Changing a nanobody against a Pseudomonas DUF7716 protein

The target, a DUF7716 domain-containing protein from an unclassified Pseudomonas (possibly one domain of it): MNTFEVKEPILISTLIETVRLGHEFDDDLCLYSSDAADRIRADLVCYLDDYPDVVNDKDHYSTFVTTNNLHLLYYGEQFKDVMINALTQKPQASIGEIIEALNYYMENDDFLDHKLTPSA

The starting binder, a 116-residue nanobody: QVQLQESGGGLVQPGGSLRLSCAASGDISGIIAIGWYRQSPGKQRELVATITSSDLALHVYSVKGRFTISRENAKNAWYLQMNSLKPEDTGVYYCHALSIDEPGSWGQGTQVTVSS

The predicted pose of the binder on its target:
Amino acid sequence: MNTFEVKEPILISTLIETVRLGHEFDDDLCLYSSDAADRIRADLVCYLDDYPDVVNDKDHYSTFVTTNNLHLLYYGEQFKDVMINALTQKPQASIGEIIEALNYYMENDDFLDHKLTPSA
Amino acid sequence: QVQLQESGGGLVQPGGSLRLSCAASGDISGIIAIGWYRQSPGKQRELVATITSSDLALHVYSVKGRFTISRENAKNAWYLQMNSLKPEDTGVYYCHALSIDEPGSWGQGTQVTVSS
């Protein structure tokens, strides 16, 4: 039940919104971006593609990822977990608040406490 | 703070065409994407198409090649051109404004009925 095609550009905020609206996210995929920045912005364009294979304890990315100089942004399982955690804490979380949660997890390997976050 | 009004729905025969319009009022500076969603009886709202403020358009599989989302040059109106309509396209079509700091805004919906 994938709403979006793999290997096609998606605005990350649109992906977040569709998941928030109840569309199923395929956590067997990863998010990739051409932007190697260490923070997600609302206008970031991302792509869905397979998890890397592990060869000799090193990640081996798909031809699409390597040819387009894409960088792993999020493992799908982790993206889904952060989405679930954020929306369970605050069902009305804004896109900005969800992006803050995603960035917090990237930096801390922990979930943001949304009860301490001001409403947008 | 953003208000959306849809128009252009109606009754049309299979194979026909309709153009839906979405007009935004209020503070539109925070809108990063506009989407068209549809809801058939007994189903959840489903995405049909989106367009970003930078004109990146995306259409779901079931409407690719038949529907086209577009934006007015003045940036306060959006359209969904629907060609080759099928009975399964029947539903209420909603315009949705995606913003960073506010919950998304929905219009009231416009009914599209495709029937012989």

The site combined helical residues of the target, including Ser13, Thr14, Glu17, Leu21, Ile95 and Gly96, with loop residues such as Phe4, Glu5, Pro9 to Leu11, Ala42 and Val45. Numbering runs sequentially along each chain, not by an antibody scheme. All structures and binding changes here were computed, and none was confirmed by measurement. Each mutant was built on and compared with the reference, the best design up to that point.

Mutant 1. I100N/D101L altered neighbors in CDR3. Ile100 had rested against the target's Ala42 and made backbone hydrogen bonds to its Ile95 and Gly96, while Asp101 had grazed its Ser94. Of the two designs, the reference was predicted to be the far better binder. The mutant could not be placed reliably on the target, and neither change could be blamed individually.

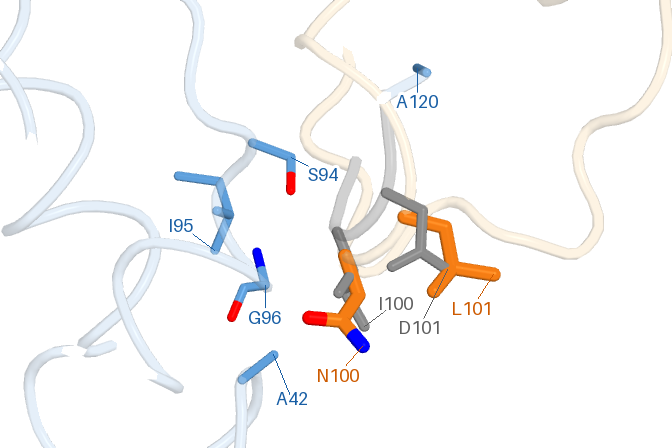
I100N/D101L near Ala42, Ser94, Ile95 and Gly96, with old side chains in gray, new ones in orange and target residues in blue. Here and below, any dashes link polar atoms that lie close in one sampled model; the text goes by what most predictions agree on, which may be fewer bonds.

Mutant 2. L98F replaced a CDR3 leucine nestled among the target's Ser13, Glu17 and Ile95. The takeaway was that predicted binding deteriorated sharply. No dependable arrangement emerged, perhaps because a rigid aromatic ring did not fit the space between these helical residues.

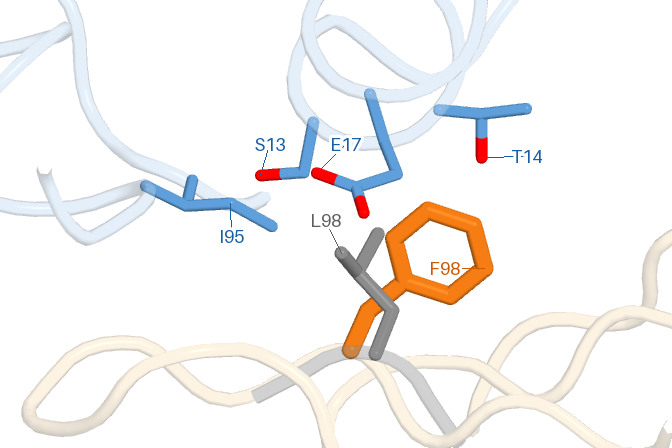
L98F with the target's Ser13, Thr14, Glu17 and Ile95.

Mutant 3. I32V shortened a CDR1 residue that had brushed the target's Leu11, Ser13 and Ala42. The change was expected to lower affinity. The mutant's position was uncertain, but a side chain that only just reached the target may have had no length to spare.

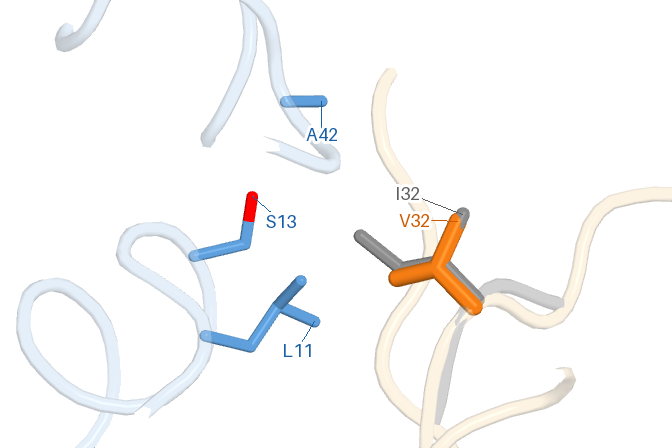
I32V with the target's Leu11, Ser13 and Ala42.

Mutant 4. L56F changed a CDR2 leucine lying against the target's Pro9 and Val45. With it in place, the binder was predicted to underperform the reference. There was no trustworthy complex to inspect, though this nonpolar patch may suit a flexible aliphatic chain better than a broad ring.

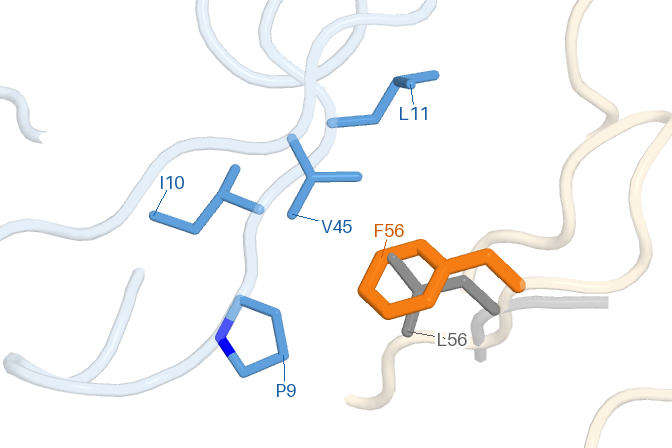
L56F with the target's Pro9, Ile10, Leu11 and Val45.

Mutant 5. T50S removed a methyl group from a CDR2 residue that had pressed against the target's Thr14. Between this mutant and the reference, the mutant was the better predicted binder, and it became the new reference. Ser50 only skimmed Thr14, so the gain came with less contact. Keeping the hydroxyl while shedding bulk may have eased crowding.

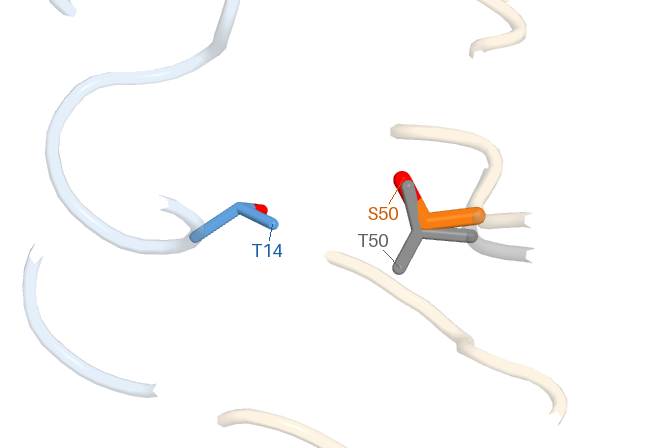
T50S beside the target's Thr14.

Mutant 6. E102F swapped out a CDR3 glutamate that had no lasting contact with the target. Here, computed binding deteriorated. Phe102 found no steady partner either, so contacts did not explain the result. An exposed greasy ring may simply have suited the loop less than a charged side chain.

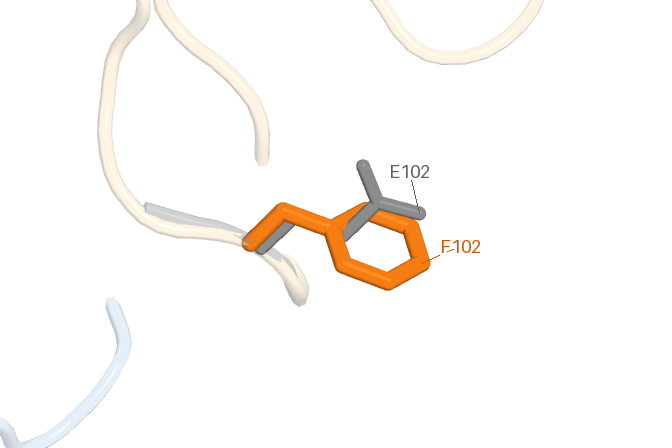
E102F, with no target residue close enough to draw.

Mutant 7. I32L/S99T paired changes in CDR1 and CDR3. Ile32 had lightly met the target's Leu11, Ser13 and Ala42, and Ser99 its Ile95. The pair was expected to raise affinity, and both changes were carried forward. Leu32 settled against Ala42, Thr99 stayed in faint contact with Ile95, and the binder's Ile100 gained packing against the target's Gly96. A snugger fit around Ala42 and Gly96 was a plausible cause, but the credit belonged to the pair.

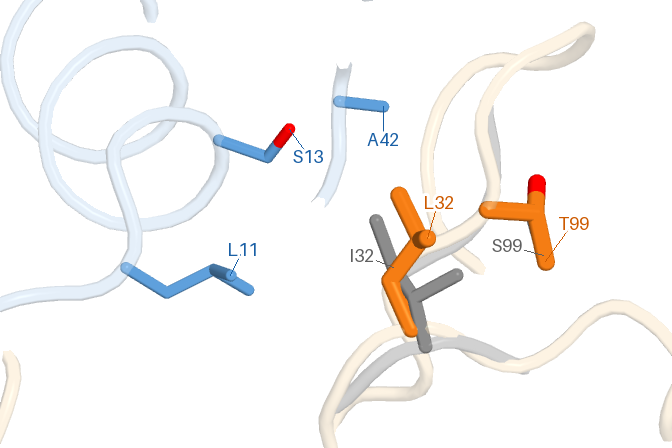
I32L/S99T with the target's Leu11, Ser13 and Ala42.

Mutant 8. A33I enlarged a CDR1 alanine that had just reached the target's Leu11 and Thr14. The resulting binder fell far short of the reference in the predictions. Ile33 pressed against Leu11, Ser13 and Thr14, and the binder's Leu58 picked up the target's Pro9. However, the binder's Leu56 lost Pro9, its Leu58 lost Phe4 and its Ile100 lost Ala42. The added bulk seemed to lever the nanobody out of position.

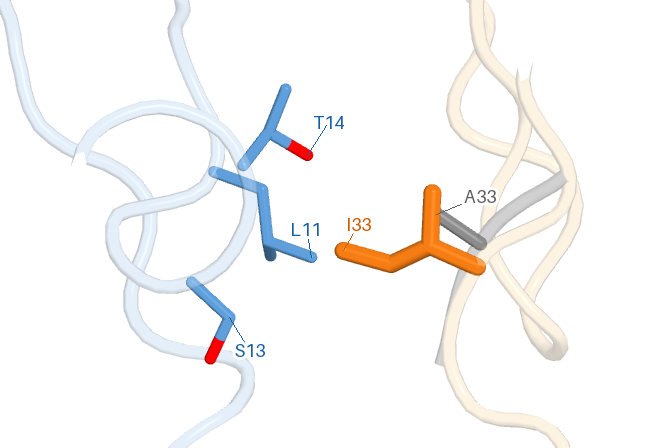
A33I with the target's Leu11, Ser13 and Thr14.

Mutant 9. G104Y added a large side chain at a CDR3 glycine that had grazed the target's Glu17 and Arg20. Neither design emerged as the better predicted binder, so the reference stayed. Tyr104 hydrogen-bonded to Arg20, while a salt bridge between the binder's Lys64 and the target's Glu8 disappeared. Gain and loss may have cancelled.

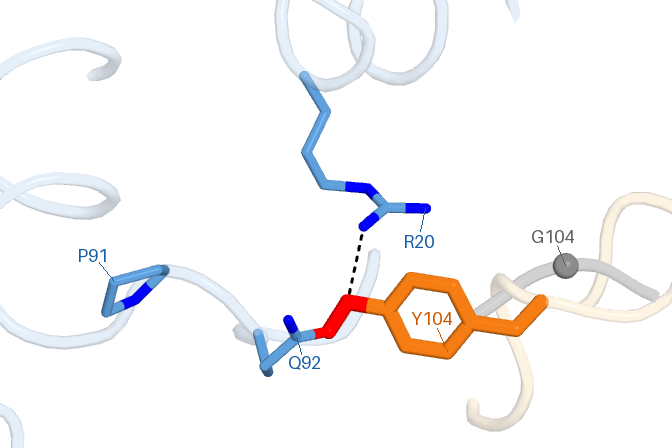
G104Y with the target's Arg20, Pro91 and Gln92.

Mutant 10. A33L returned to the binder's alanine at the edge of the target's Leu11 and Thr14. The upshot was a steep decline in predicted binding. The mutant had no reliable placement. Since leucine and isoleucine branch differently and both fared poorly, size was the likelier problem.

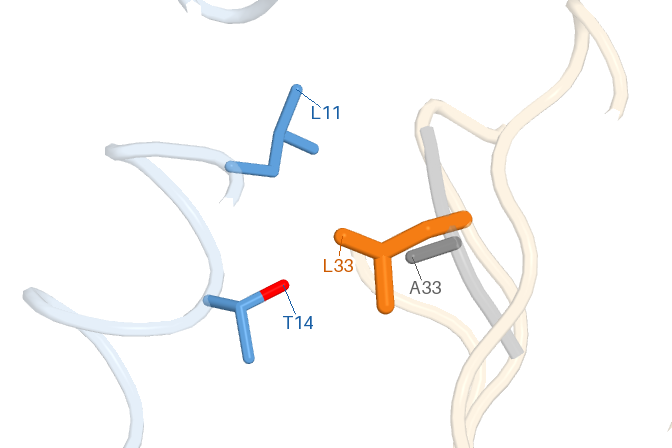
A33L with the target's Leu11 and Thr14.

Mutant 11. I100D put a charge into CDR3, where Ile100 had leaned on the target's Ala42 and Gly96 and made backbone hydrogen bonds to its Ile95 and Gly96. The change was expected to leave affinity about intact and was not kept. Asp100 lay against Ala42 and Ile95, but retained the backbone bond only to Gly96. The position apparently did not require a hydrophobic side chain.

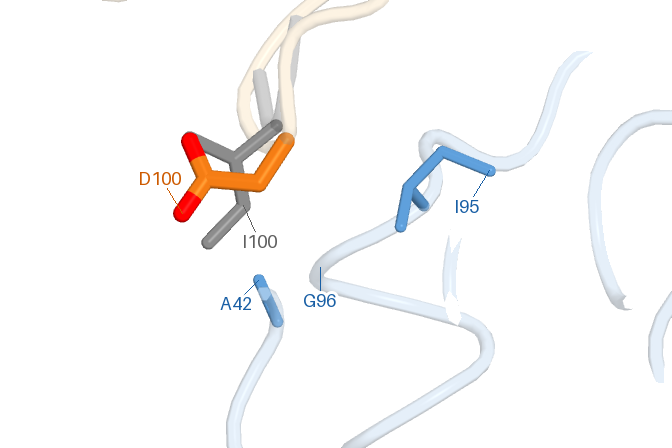
I100D with the target's Ala42, Ile95 and Gly96.

Mutant 12. I100E tried a longer acid in place of the same isoleucine, which had contacted the target's Ala42, Ile95 and Gly96. With it, the binder was predicted to outperform the reference, and it took over that role. Glu100 preserved the isoleucine's packing and backbone bonds, and the binder's Lys64 gained packing against the target's Glu5. No salt bridge to Glu100 appeared, so the contacts gave only a partial explanation. Its extra methylene, compared with aspartate, may have let it pack while keeping the charge in water.

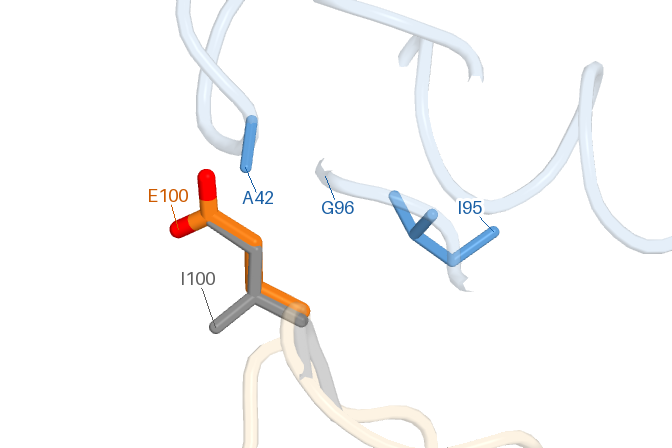
I100E with the target's Ala42, Ile95 and Gly96.

Mutant 13. L98I/E100L changed CDR3 where Leu98 had sat among the target's Ser13, Glu17 and Ile95, and Glu100 had met its Ala42, Ile95 and Gly96. Of the two designs, the reference was computed to bind far better. Ile98 traded Ile95 for Thr14. Leu100 kept the backbone bonds but shifted from Ala42 toward Ile95, and the binder's Lys64 lost its packing against the target's Glu5. Either change could have unsettled the loop.

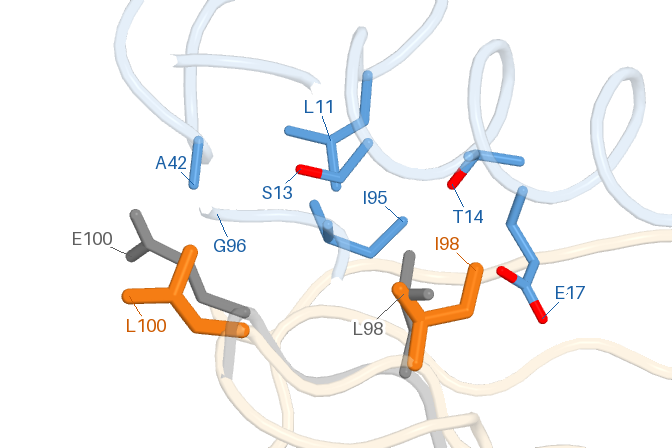
L98I/E100L with the target's Ser13, Thr14, Glu17, Ala42, Ile95 and Gly96.

Mutant 14. A33I/E102F combined earlier changes. The binder's Ala33 had brushed the target's Leu11 and Thr14, and its Glu102 by now skimmed the target's Ser94. Predicted binding deteriorated greatly. No convincing complex formed, in keeping with how each change had fared alone.

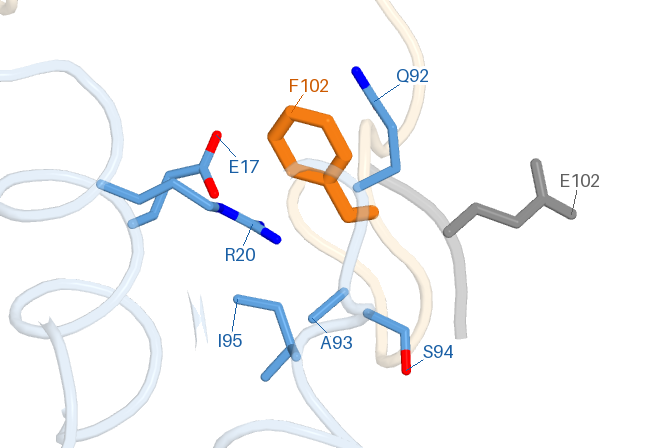
E102F with the target's Glu17, Arg20 and Gln92 to Ile95.

Mutant 15. L32I/E102F restored the original CDR1 isoleucine and altered CDR3. Leu32 had rested on the target's Ala42, and Glu102 had grazed its Ser94. Together the changes were expected to lower affinity substantially. Ile32 made only glancing contact with Leu11, Ser13 and Ala42, Phe102 hardly reached Ser94, and the binder's Glu100 lost its packing against the target's Gly96. This hinted that Leu32 helped seat CDR3, although E102F had been unfavorable by itself.

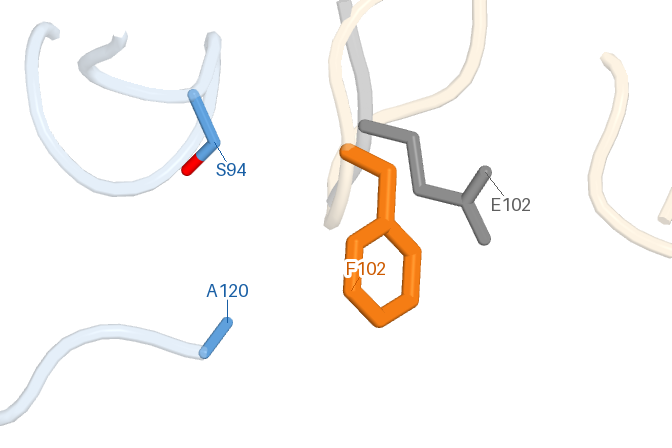
E102F with the target's Ser94 and Ala120.

Mutant 16. E100L alone replaced the CDR3 glutamate that had lain against the target's Ala42 and Gly96 and bonded to the backbone of its Ile95 and Gly96. With this change, the binder trailed far behind the reference in predicted binding. Leu100 kept those bonds and packed against Ile95 and Gly96, but let go of Ala42. Isoleucine, aspartate and glutamate had all reached Ala42, so that loss may have mattered. E100L was also enough to account for mutant 13, leaving the effect of L98I unresolved.

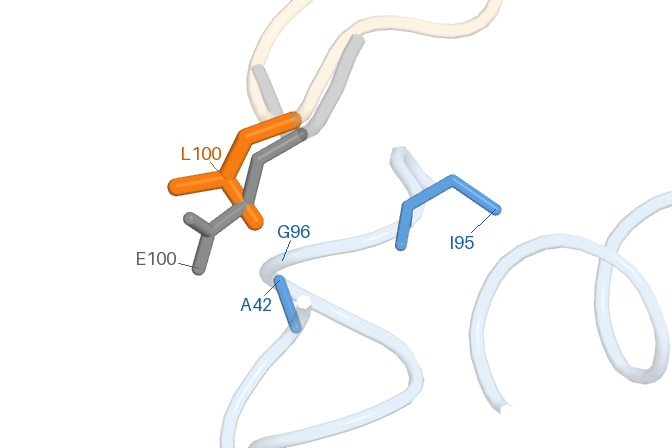
E100L with the target's Ala42, Ile95 and Gly96.

Mutant 17. A33I was tried alone on the current reference, whose Ala33 had lightly contacted the target's Leu11 and Thr14. The better predicted binder was the reference, by a wide margin. Ile33 met Leu11, the binder's Leu56 lost the target's Pro9 and Val45, and its Leu58 exchanged the target's Phe4 for Pro9. Again, bulk here appeared to displace CDR2.

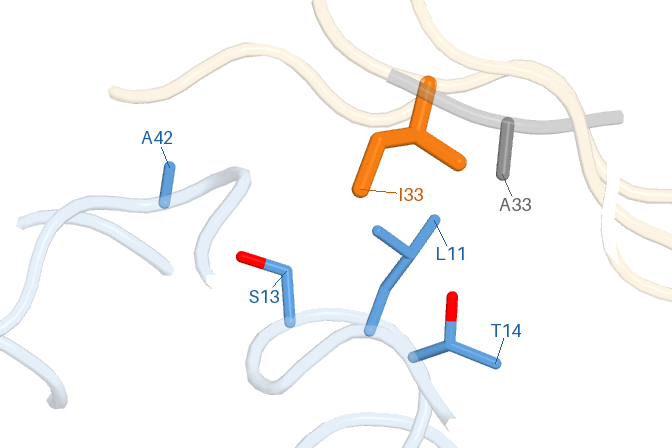
A33I with the target's Leu11, Ser13, Thr14 and Ala42.

The best design overall was mutant 12, carrying I32L/T50S/S99T/I100E. It was predicted to bind far better than the starting nanobody, with moderate confidence in the modelled interface.

Its sequence: QVQLQESGGGLVQPGGSLRLSCAASGDISGILAIGWYRQSPGKQRELVASITSSDLALHVYSVKGRFTISRENAKNAWYLQMNSLKPEDTGVYYCHALTEDEPGSWGQGTQVTVSS

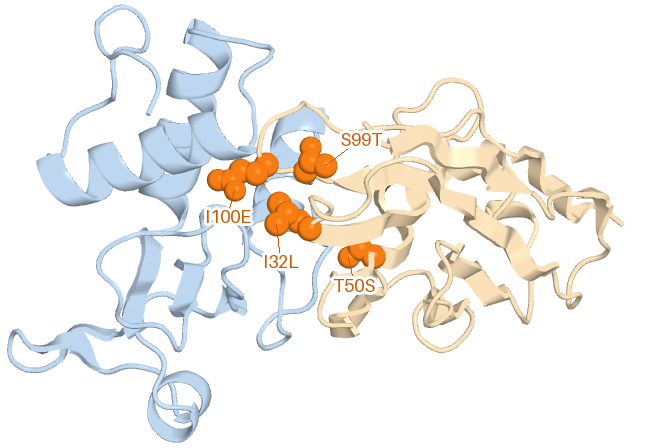
The final complex, with the target in pale blue, the binder in pale orange and side chains that differ from the start as orange spheres.

For this target, the predictions favored moderately sized aliphatic side chains at the main contacts: binder Leu98 among the target's Ser13, Glu17 and Ile95, binder Leu56 against its Pro9 and Val45, and binder Leu32, introduced with Thr99, against its Ala42. Glutamate did best of the residues tried at binder position 100, reaching the target's Ala42 while bonding to the backbone of Ile95 and Gly96. Near the target's Thr14, small residues were preferred, namely the binder's Ala33 and Ser50.

Other modelled contacts were never varied. The binder's Tyr37 and Trp106 covered the target's Leu21, its Leu47 and Leu58 met Phe4, its His96 hydrogen-bonded to Glu17, and its Lys64 formed a salt bridge with Glu5. The predictions disfavored bulk at binder position 33, valine at 32, leucine at 100, and phenylalanine at 56, 98 or 102.